# A nanobody against aspartate 1-decarboxylase

Target, aspartate 1-decarboxylase: MERIMFRAKIHRATVTQADLDYVGSVTIDQDLLDAADILVNEKVDIWNITNGNRLHTYALSGPRGSGVIGINGAAAHLMRPGDMVIIAAFGNFSEEEARTLEPKVVLVDAKNRLLELQPV

Starting nanobody, numbered sequentially along the chain: QVQLVESGGGVVQPGRSLRLSCAASGFTINDYFMGWYRQAPGKQRELVASIVGFNGITNYADSVKGRFTISRDNSKNTMYLQMNSLKPEDTAVYYCARINLGYGADSERGNYWGQGTQVTVSS

Modelled complex:
Amino acid sequence: MERIMFRAKIHRATVTQADLDYVGSVTIDQDLLDAADILVNEKVDIWNITNGNRLHTYALSGPRGSGVIGINGAAAHLMRPGDMVIIAAFGNFSEEEARTLEPKVVLVDAKNRLLELQPV
Amino acid sequence: QVQLVESGGGVVQPGRSLRLSCAASGFTINDYFMGWYRQAPGKQRELVASIVGFNGITNYADSVKGRFTISRDNSKNTMYLQMNSLKPEDTAVYYCARINLGYGADSERGNYWGQGTQVTVSS
Repeated sequence: MERIMFRAKIHRATVTQADLDYVGSVTIDQDLLDAADILVNEKVDIWNITNGNRLHTYALSGPRGSGVIGINGAAAHLMRPGDMVIIAAFGNFSEEEARTLEPKVVLVDAKNRLLELQPV
Repeated sequence: QVQLVESGGGVVQPGRSLRLSCAASGFTINDYFMGWYRQAPGKQRELVASIVGFNGITNYADSVKGRFTISRDNSKNTMYLQMNSLKPEDTAVYYCARINLGYGADSERGNYWGQGTQVTVSS
């Protein structure tokens, strides 16, 4: 049996841009993607702490060290610059993998710069 | 309608300073990833400085670090590039841009561009 498991999140990041004129995705500073082990085009959930909205989309790469969290397309109706969000990734794991999984928790400062990767 | 208008280019001697301005209309610069690009004759256009609209984080190409400063005045909806200690290698047409993030970090696809302003550094 495979289990769908929470495996990573970027916790309490700030949305830096929301652009309706664009194809749906979320553009994330590549340093944050690396720290969370999230690939370009990987499915992510976004939970808006500021307003309670939730969505899922796919990740695109933003410039390293920029702190960019750019919400693209129709998702920009649910997210605004300045909103605080959690970006979460889930995966399918075997029973053995699921029982030993240590999710990656990426913490950031107010400018979306890495603080420290913390296992849960 | 999105418009970007550069000004402040000119001819200067090495070691001098210039300040470029980019007046934006049709959008609020604080809401977007903005940048200054330059293109020297026969070379590809390169990003030299950027600023994240909301959080104000700046980044610079190695060739200009410590000499160039990007800034903005949100009350005037204007972005600036302060260029100090200018070198002949800085000679280029400088463009301001609203950077489209939806095609990945290395793409200029979907960017909005100004007309460009010439900067020439020669003795």

Nothing was measured in the laboratory; all structures and effects on binding were computed.

## L101K

The L101K mutation in CDR3 seemed to hurt predicted binding severely. In the starting design, Leu101 lay against target Thr27 and Val68 and formed a backbone hydrogen bond with Thr27. The lysine variant could not be placed on the target with confidence. A charged amine was probably a poor substitute for a branched hydrocarbon beside these methyl-bearing side chains, and the starting design remained the current lead.

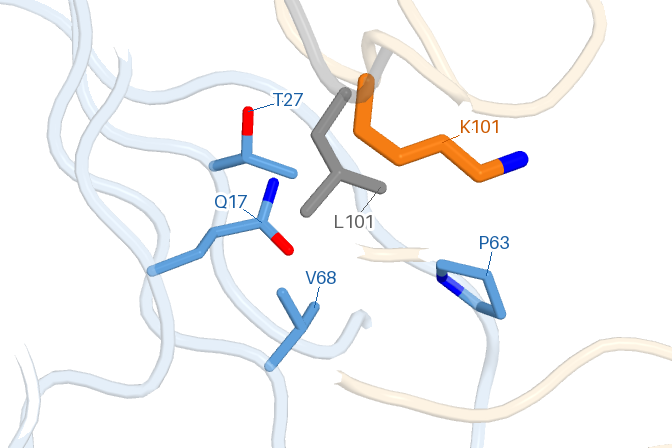
L101K near target Gln17, Thr27, Pro63 and Val68, with the old side chain gray, the new one orange and target residues blue. Only one of the repeated predictions is pictured each time, with dashes for its possible hydrogen bonds; the text goes by what most predictions agree on, which may be fewer bonds.

## D31E

The modelled grip of the D31E variant neither tightened nor loosened appreciably. Asp31 in CDR1 only grazed target Thr16 and Gln17, and the longer glutamate added an equally faint contact with target Arg80. Neighbouring Tyr32 of the binder gained packing against target Asp19. Either acid appeared acceptable at this peripheral position, and aspartate was retained.

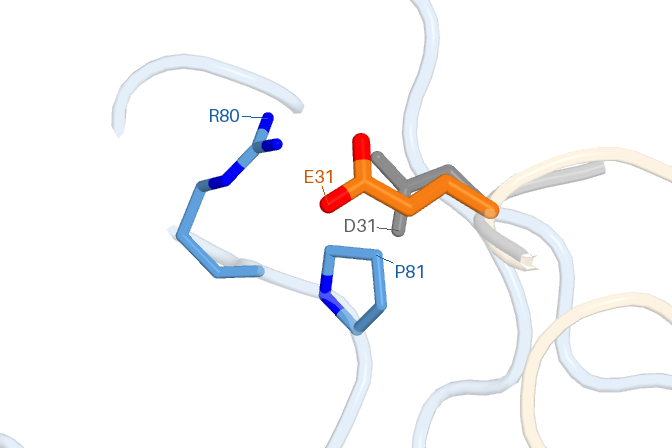
D31E with target Arg80 and Pro81.

## I57E

Set against the current lead, the I57E variant roughly matched it in predicted binding. Ile57 in CDR2 had rested on target Ser66 and Lys111. Glutamate gave up the serine contact but formed salt bridges with target Lys111 and Arg113, while binder Asn59 gained a hydrogen bond to the backbone of target Arg64. The cost of stripping water from the charges may have cancelled their attraction. The mutation was not kept.

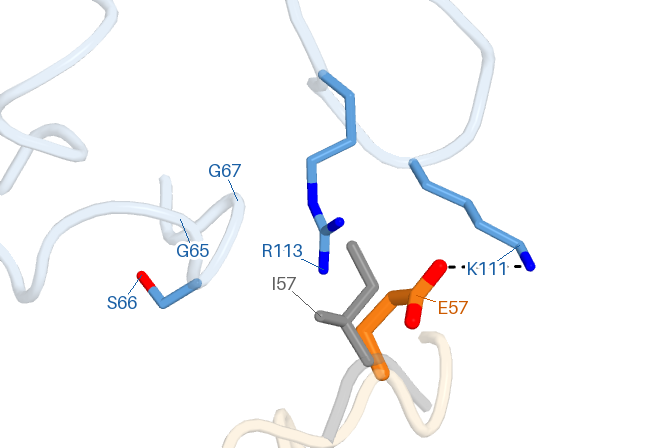
I57E with target Ser66, Gly67, Lys111 and Arg113.

## V52T

With V52T in place, predicted binding was far stronger than for the current lead. Val52 in CDR2 had contacted target Thr16 and Ser66, whereas threonine contacted Thr16 and Val68. Around it, binder Phe33 gained packing on target Ser66 but lost its backbone hydrogen bond to Gln17. Binder Ile57 reached target Gly67, and binder Asn59 bonded to the backbone of target Arg64.

Threonine preserves valine's branched shape while replacing a methyl group with a hydroxyl, which may have let the loop settle better on this partly polar surface. The Asn59 bond alone was an unlikely explanation, having appeared with I57E to no net benefit. This variant became the current lead.

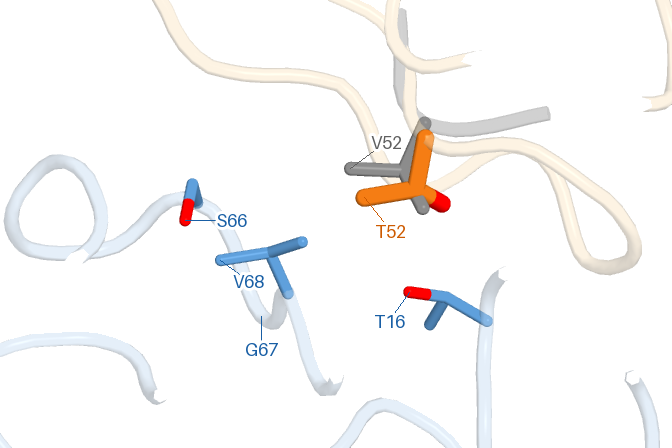
V52T with target Thr16, Ser66, Gly67 and Val68.

## A105Y

The A105Y variant was expected to bind more tightly than the current lead. Both alanine and tyrosine at this CDR3 position lay along target Ser61, Gly62 and Pro63, although tyrosine lost the main-chain hydrogen bond to Ser61. Elsewhere, binder Phe33 and Tyr103 gained contacts with target Val68 and Val23, respectively, and binder Leu101 added a backbone hydrogen bond with target Asn72.

The broad ring plausibly covered the glycine and proline better than a methyl group could, though the adjustments elsewhere may also have contributed. A105Y joined V52T in the current lead.

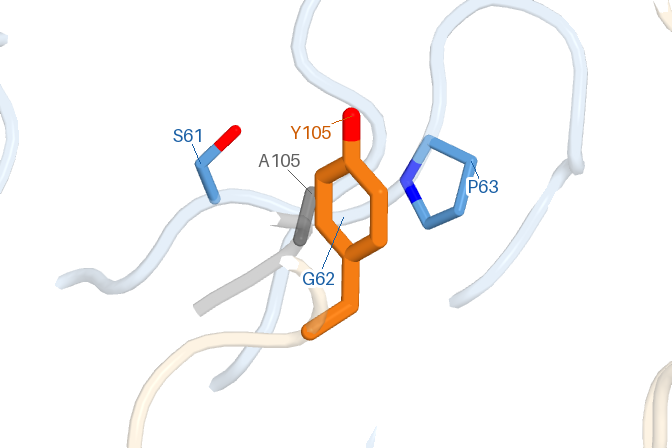
A105Y with target Ser61, Gly62 and Pro63.

## F54L

Once F54L was in the sequence, predicted affinity was much lower. Phe54 in CDR2 had spanned target Thr14, Thr16, Pro81 and Gly82, and with leucine no reliable binding arrangement emerged. Since leucine is also hydrophobic, the loss suggested that this patch called for the reach and flat face of a ring. Phenylalanine stayed.

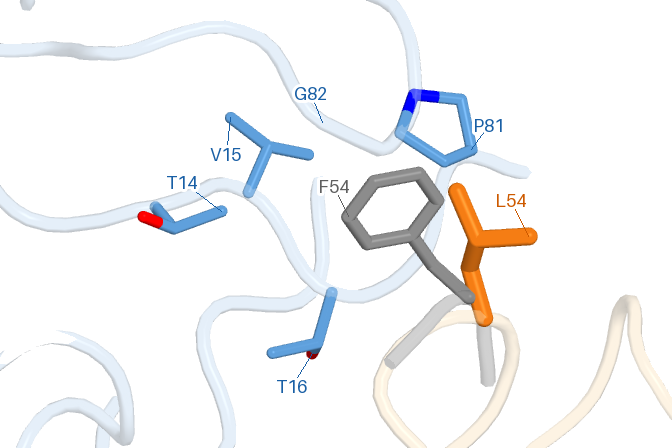
F54L with target Thr14, Thr16, Pro81 and Gly82.

## T58S

The T58S mutation seemed to do essentially nothing to computed binding. Thr58 in CDR2 made a backbone hydrogen bond with target Arg113, and serine preserved it. An interaction made through the main chain presumably had little need of threonine's extra methyl group. The current lead was unchanged.

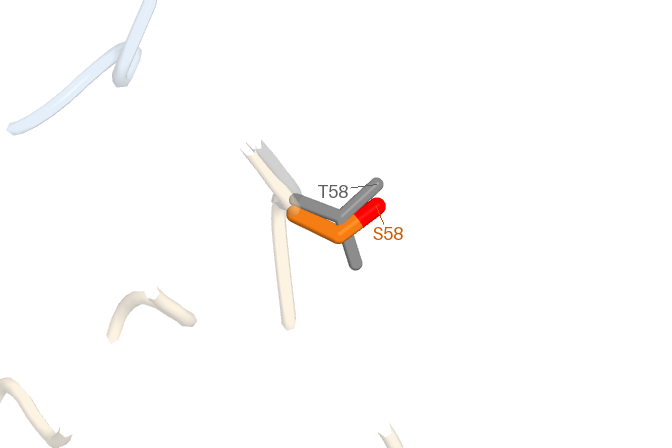
T58S, with no target residue near enough to be drawn.

## F33V

The predicted grip of the F33V variant loosened sharply. In the current lead, Phe33 of CDR1 sat against target Pro63, Ser66 and Val68, whereas the valine variant yielded no dependable model of the complex. A short, branched side chain probably could not stretch across this target loop as the ring had. The mutation was discarded.

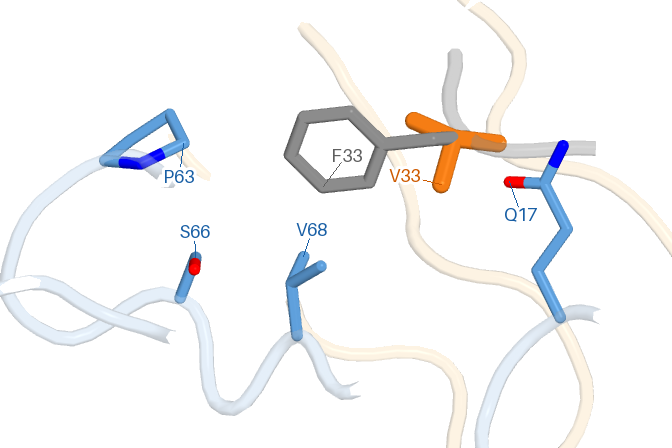
F33V with target Gln17, Pro63, Ser66 and Val68.

## T52V

The T52V variant, which restored the original valine while keeping Tyr105, underperformed the current lead in predicted binding. Valine retained threonine's contacts with target Thr16 and Val68 and added Ser66. Binder Asp31 and Tyr32 gained packing on target Pro81 and Gln17, respectively, and binder Asn55 bonded to the backbone of target Ser66.

However, binder Phe33 lost target Ser66 and Val68, and framework Leu47 lost target Pro63. Threonine's value thus appeared to lie partly in how it seated other binder residues, and it was retained.

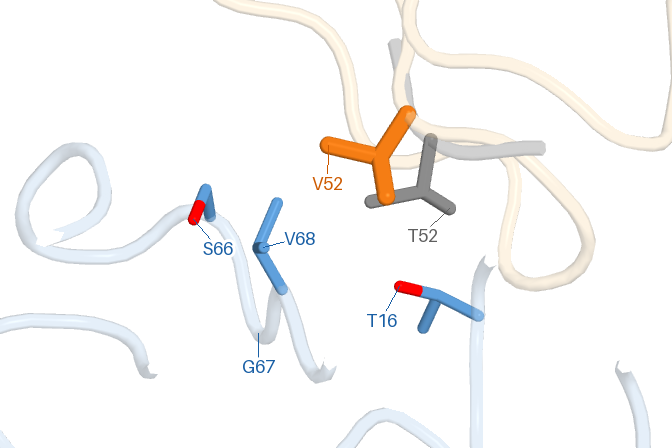
T52V with target Thr16, Ser66, Gly67 and Val68.

## L101F

With L101F in place, modelled binding was far weaker than for the current lead. Binder Leu101 had nestled among target Gln17, Tyr22, Thr27 and Val68, with backbone hydrogen bonds to Thr27 and Asn72. Phenylalanine lost those bonds and packed only against target Thr27 and Pro63.

Binder Leu47 also left target Pro63, and new contacts from binder Phe33 and Ile57 to target Gln17 and Ser66, respectively, did not compensate. The rigid ring was probably the wrong shape for this site, so leucine stayed.

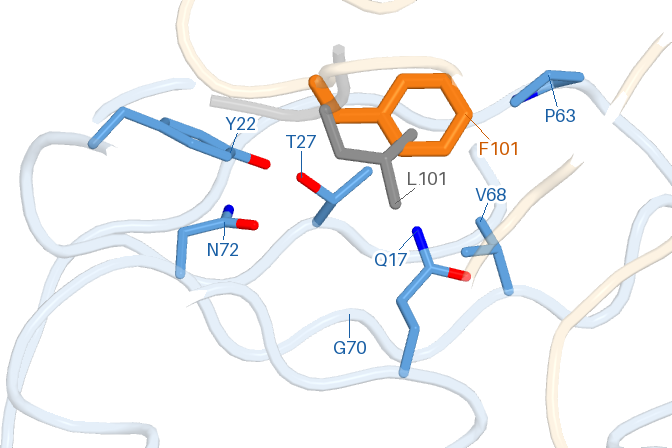
L101F with target Gln17, Tyr22, Thr27, Pro63, Val68 and Asn72.

## Y105F

The Y105F variant was expected to bind about as tightly as the current lead. Phenylalanine kept the packing on target Gly62 and Pro63, while a main-chain hydrogen bond replaced the packing on Ser61. This suggested that the ring mattered and the tyrosine hydroxyl was dispensable. Tyr105 remained in the binder.

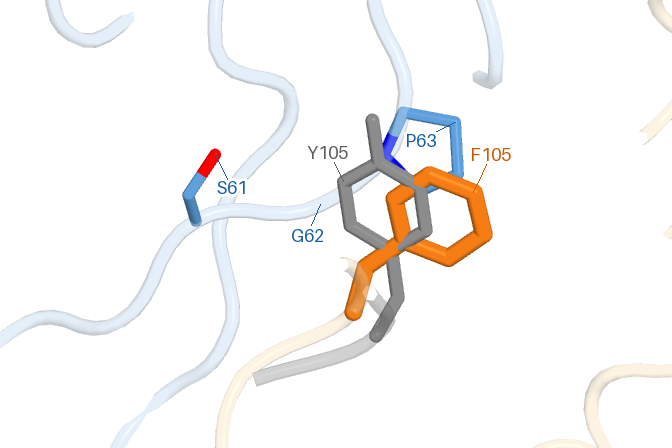
Y105F with target Ser61, Gly62 and Pro63.

## I99W

Once I99W was in the sequence, computed affinity was essentially unchanged. Ile99 in CDR3 had merely brushed target Tyr22, whereas tryptophan lay against target Thr27, Gly62 and Pro63. Binder Tyr32 also gained packing on target Gln17 and a hydrogen bond to Asp19. These added contacts did not explain the neutral result, and the mutation was not carried forward.

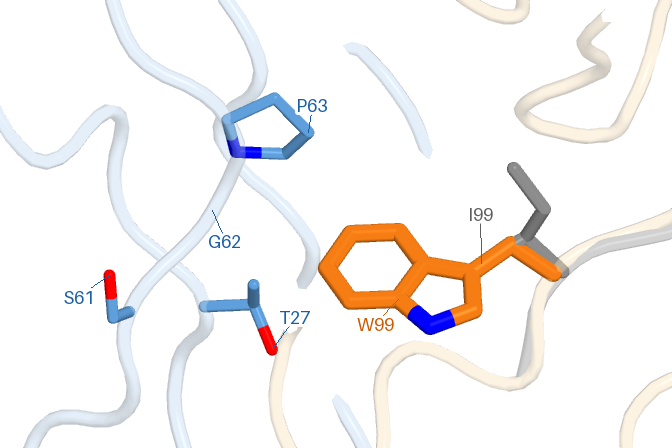
I99W with target Thr27, Ser61, Gly62 and Pro63.

## N55F

The N55F mutation seemed to hurt predicted binding. Asn55 in CDR2 had only skimmed target Thr14, Thr16 and Ala110. The new ring settled on target Pro81 and Gly82, part of the patch occupied by binder Phe54, which lost target Thr14, Thr16 and Gly82 and met Gln17 instead. The adjacent rings apparently competed for the same surface. Asparagine was kept.

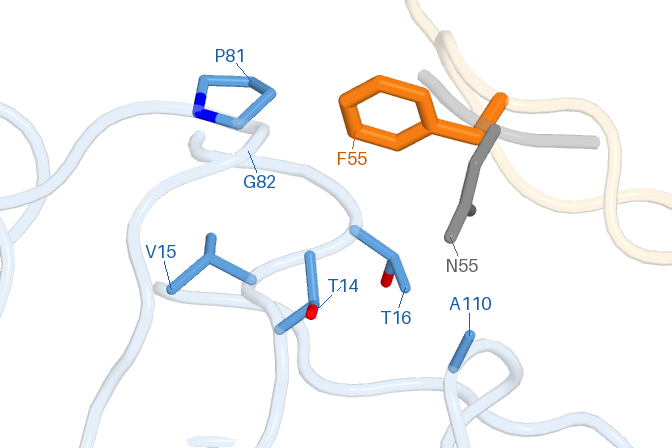
N55F with target Thr14, Thr16, Pro81, Gly82 and Ala110.

## S50H

The modelled grip of the S50H variant loosened. Ser50 in CDR2 had scarcely reached target Ser66, while histidine pressed against both Ser66 and Pro63. Binder Leu47 and Asn59 lost their packing on target Pro63 and Ser66, respectively, and binder Leu101 lost its backbone hydrogen bond with target Asn72. The larger side chain probably crowded an area that was already well fitted, and serine was retained.

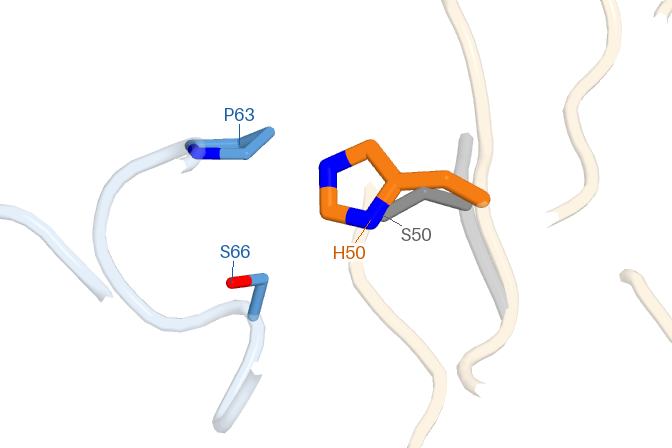
S50H with target Pro63 and Ser66.

## F33R

In predicted binding, the F33R variant fell far short of the current lead. Binder Phe33 had covered target Pro63, Ser66 and Val68, and with arginine the complex could not be modelled convincingly. Arginine has ample length, but its flexibility and charge probably suited the proline and valine poorly. Together with F33V, this pointed to a need for both size and nonpolar character. The mutation was dropped.

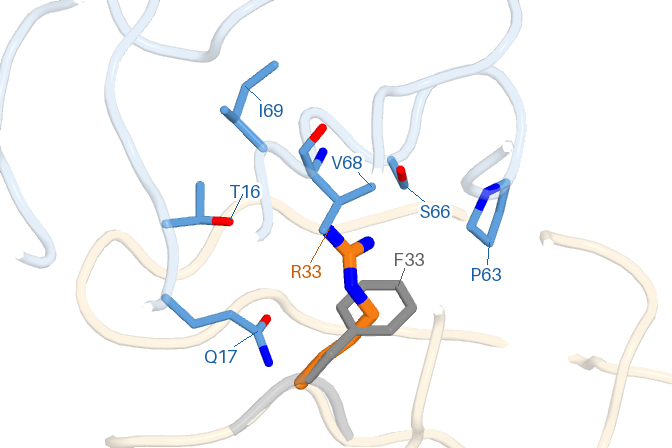
F33R laid onto the earlier design's pose, with target Gln17, Pro63, Ser66 and Val68.

## The V52T/A105Y design

The best design overall carried V52T/A105Y. It was predicted to bind far better than the starting nanobody, although confidence in its modelled interface was only moderate.

Final sequence: QVQLVESGGGVVQPGRSLRLSCAASGFTINDYFMGWYRQAPGKQRELVASITGFNGITNYADSVKGRFTISRDNSKNTMYLQMNSLKPEDTAVYYCARINLGYGYDSERGNYWGQGTQVTVSS

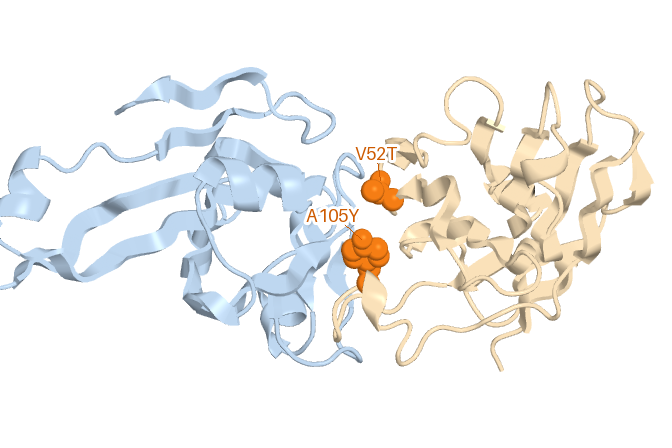
The whole final complex, with the target pale blue, the binder pale orange and the V52T/A105Y side chains as orange spheres.

## What the target wanted from a binder

The predictions favored aromatic rings at three binder positions: Phe33 on target Pro63, Ser66 and Val68; Phe54 on target Thr14, Thr16, Pro81 and Gly82; and tyrosine or phenylalanine at 105 along target Ser61 to Pro63. At binder position 101 they favored leucine, fitted against target Thr27 and Val68 and held by backbone hydrogen bonds. At 52 they preferred threonine to valine, beside target Thr16 and Val68.

The predictions disfavored positive charge at binder positions 33 and 101, smaller aliphatic side chains at 33 and 54, and bulky rings at 50, 55 and 101, where they displaced existing contacts. The mutations tried at 31, 57, 58 and 99 were tolerated without benefit, even when they added salt bridges or packing. Modelled binding appeared to depend most on keeping the binder's aromatic rings and Leu101 well seated.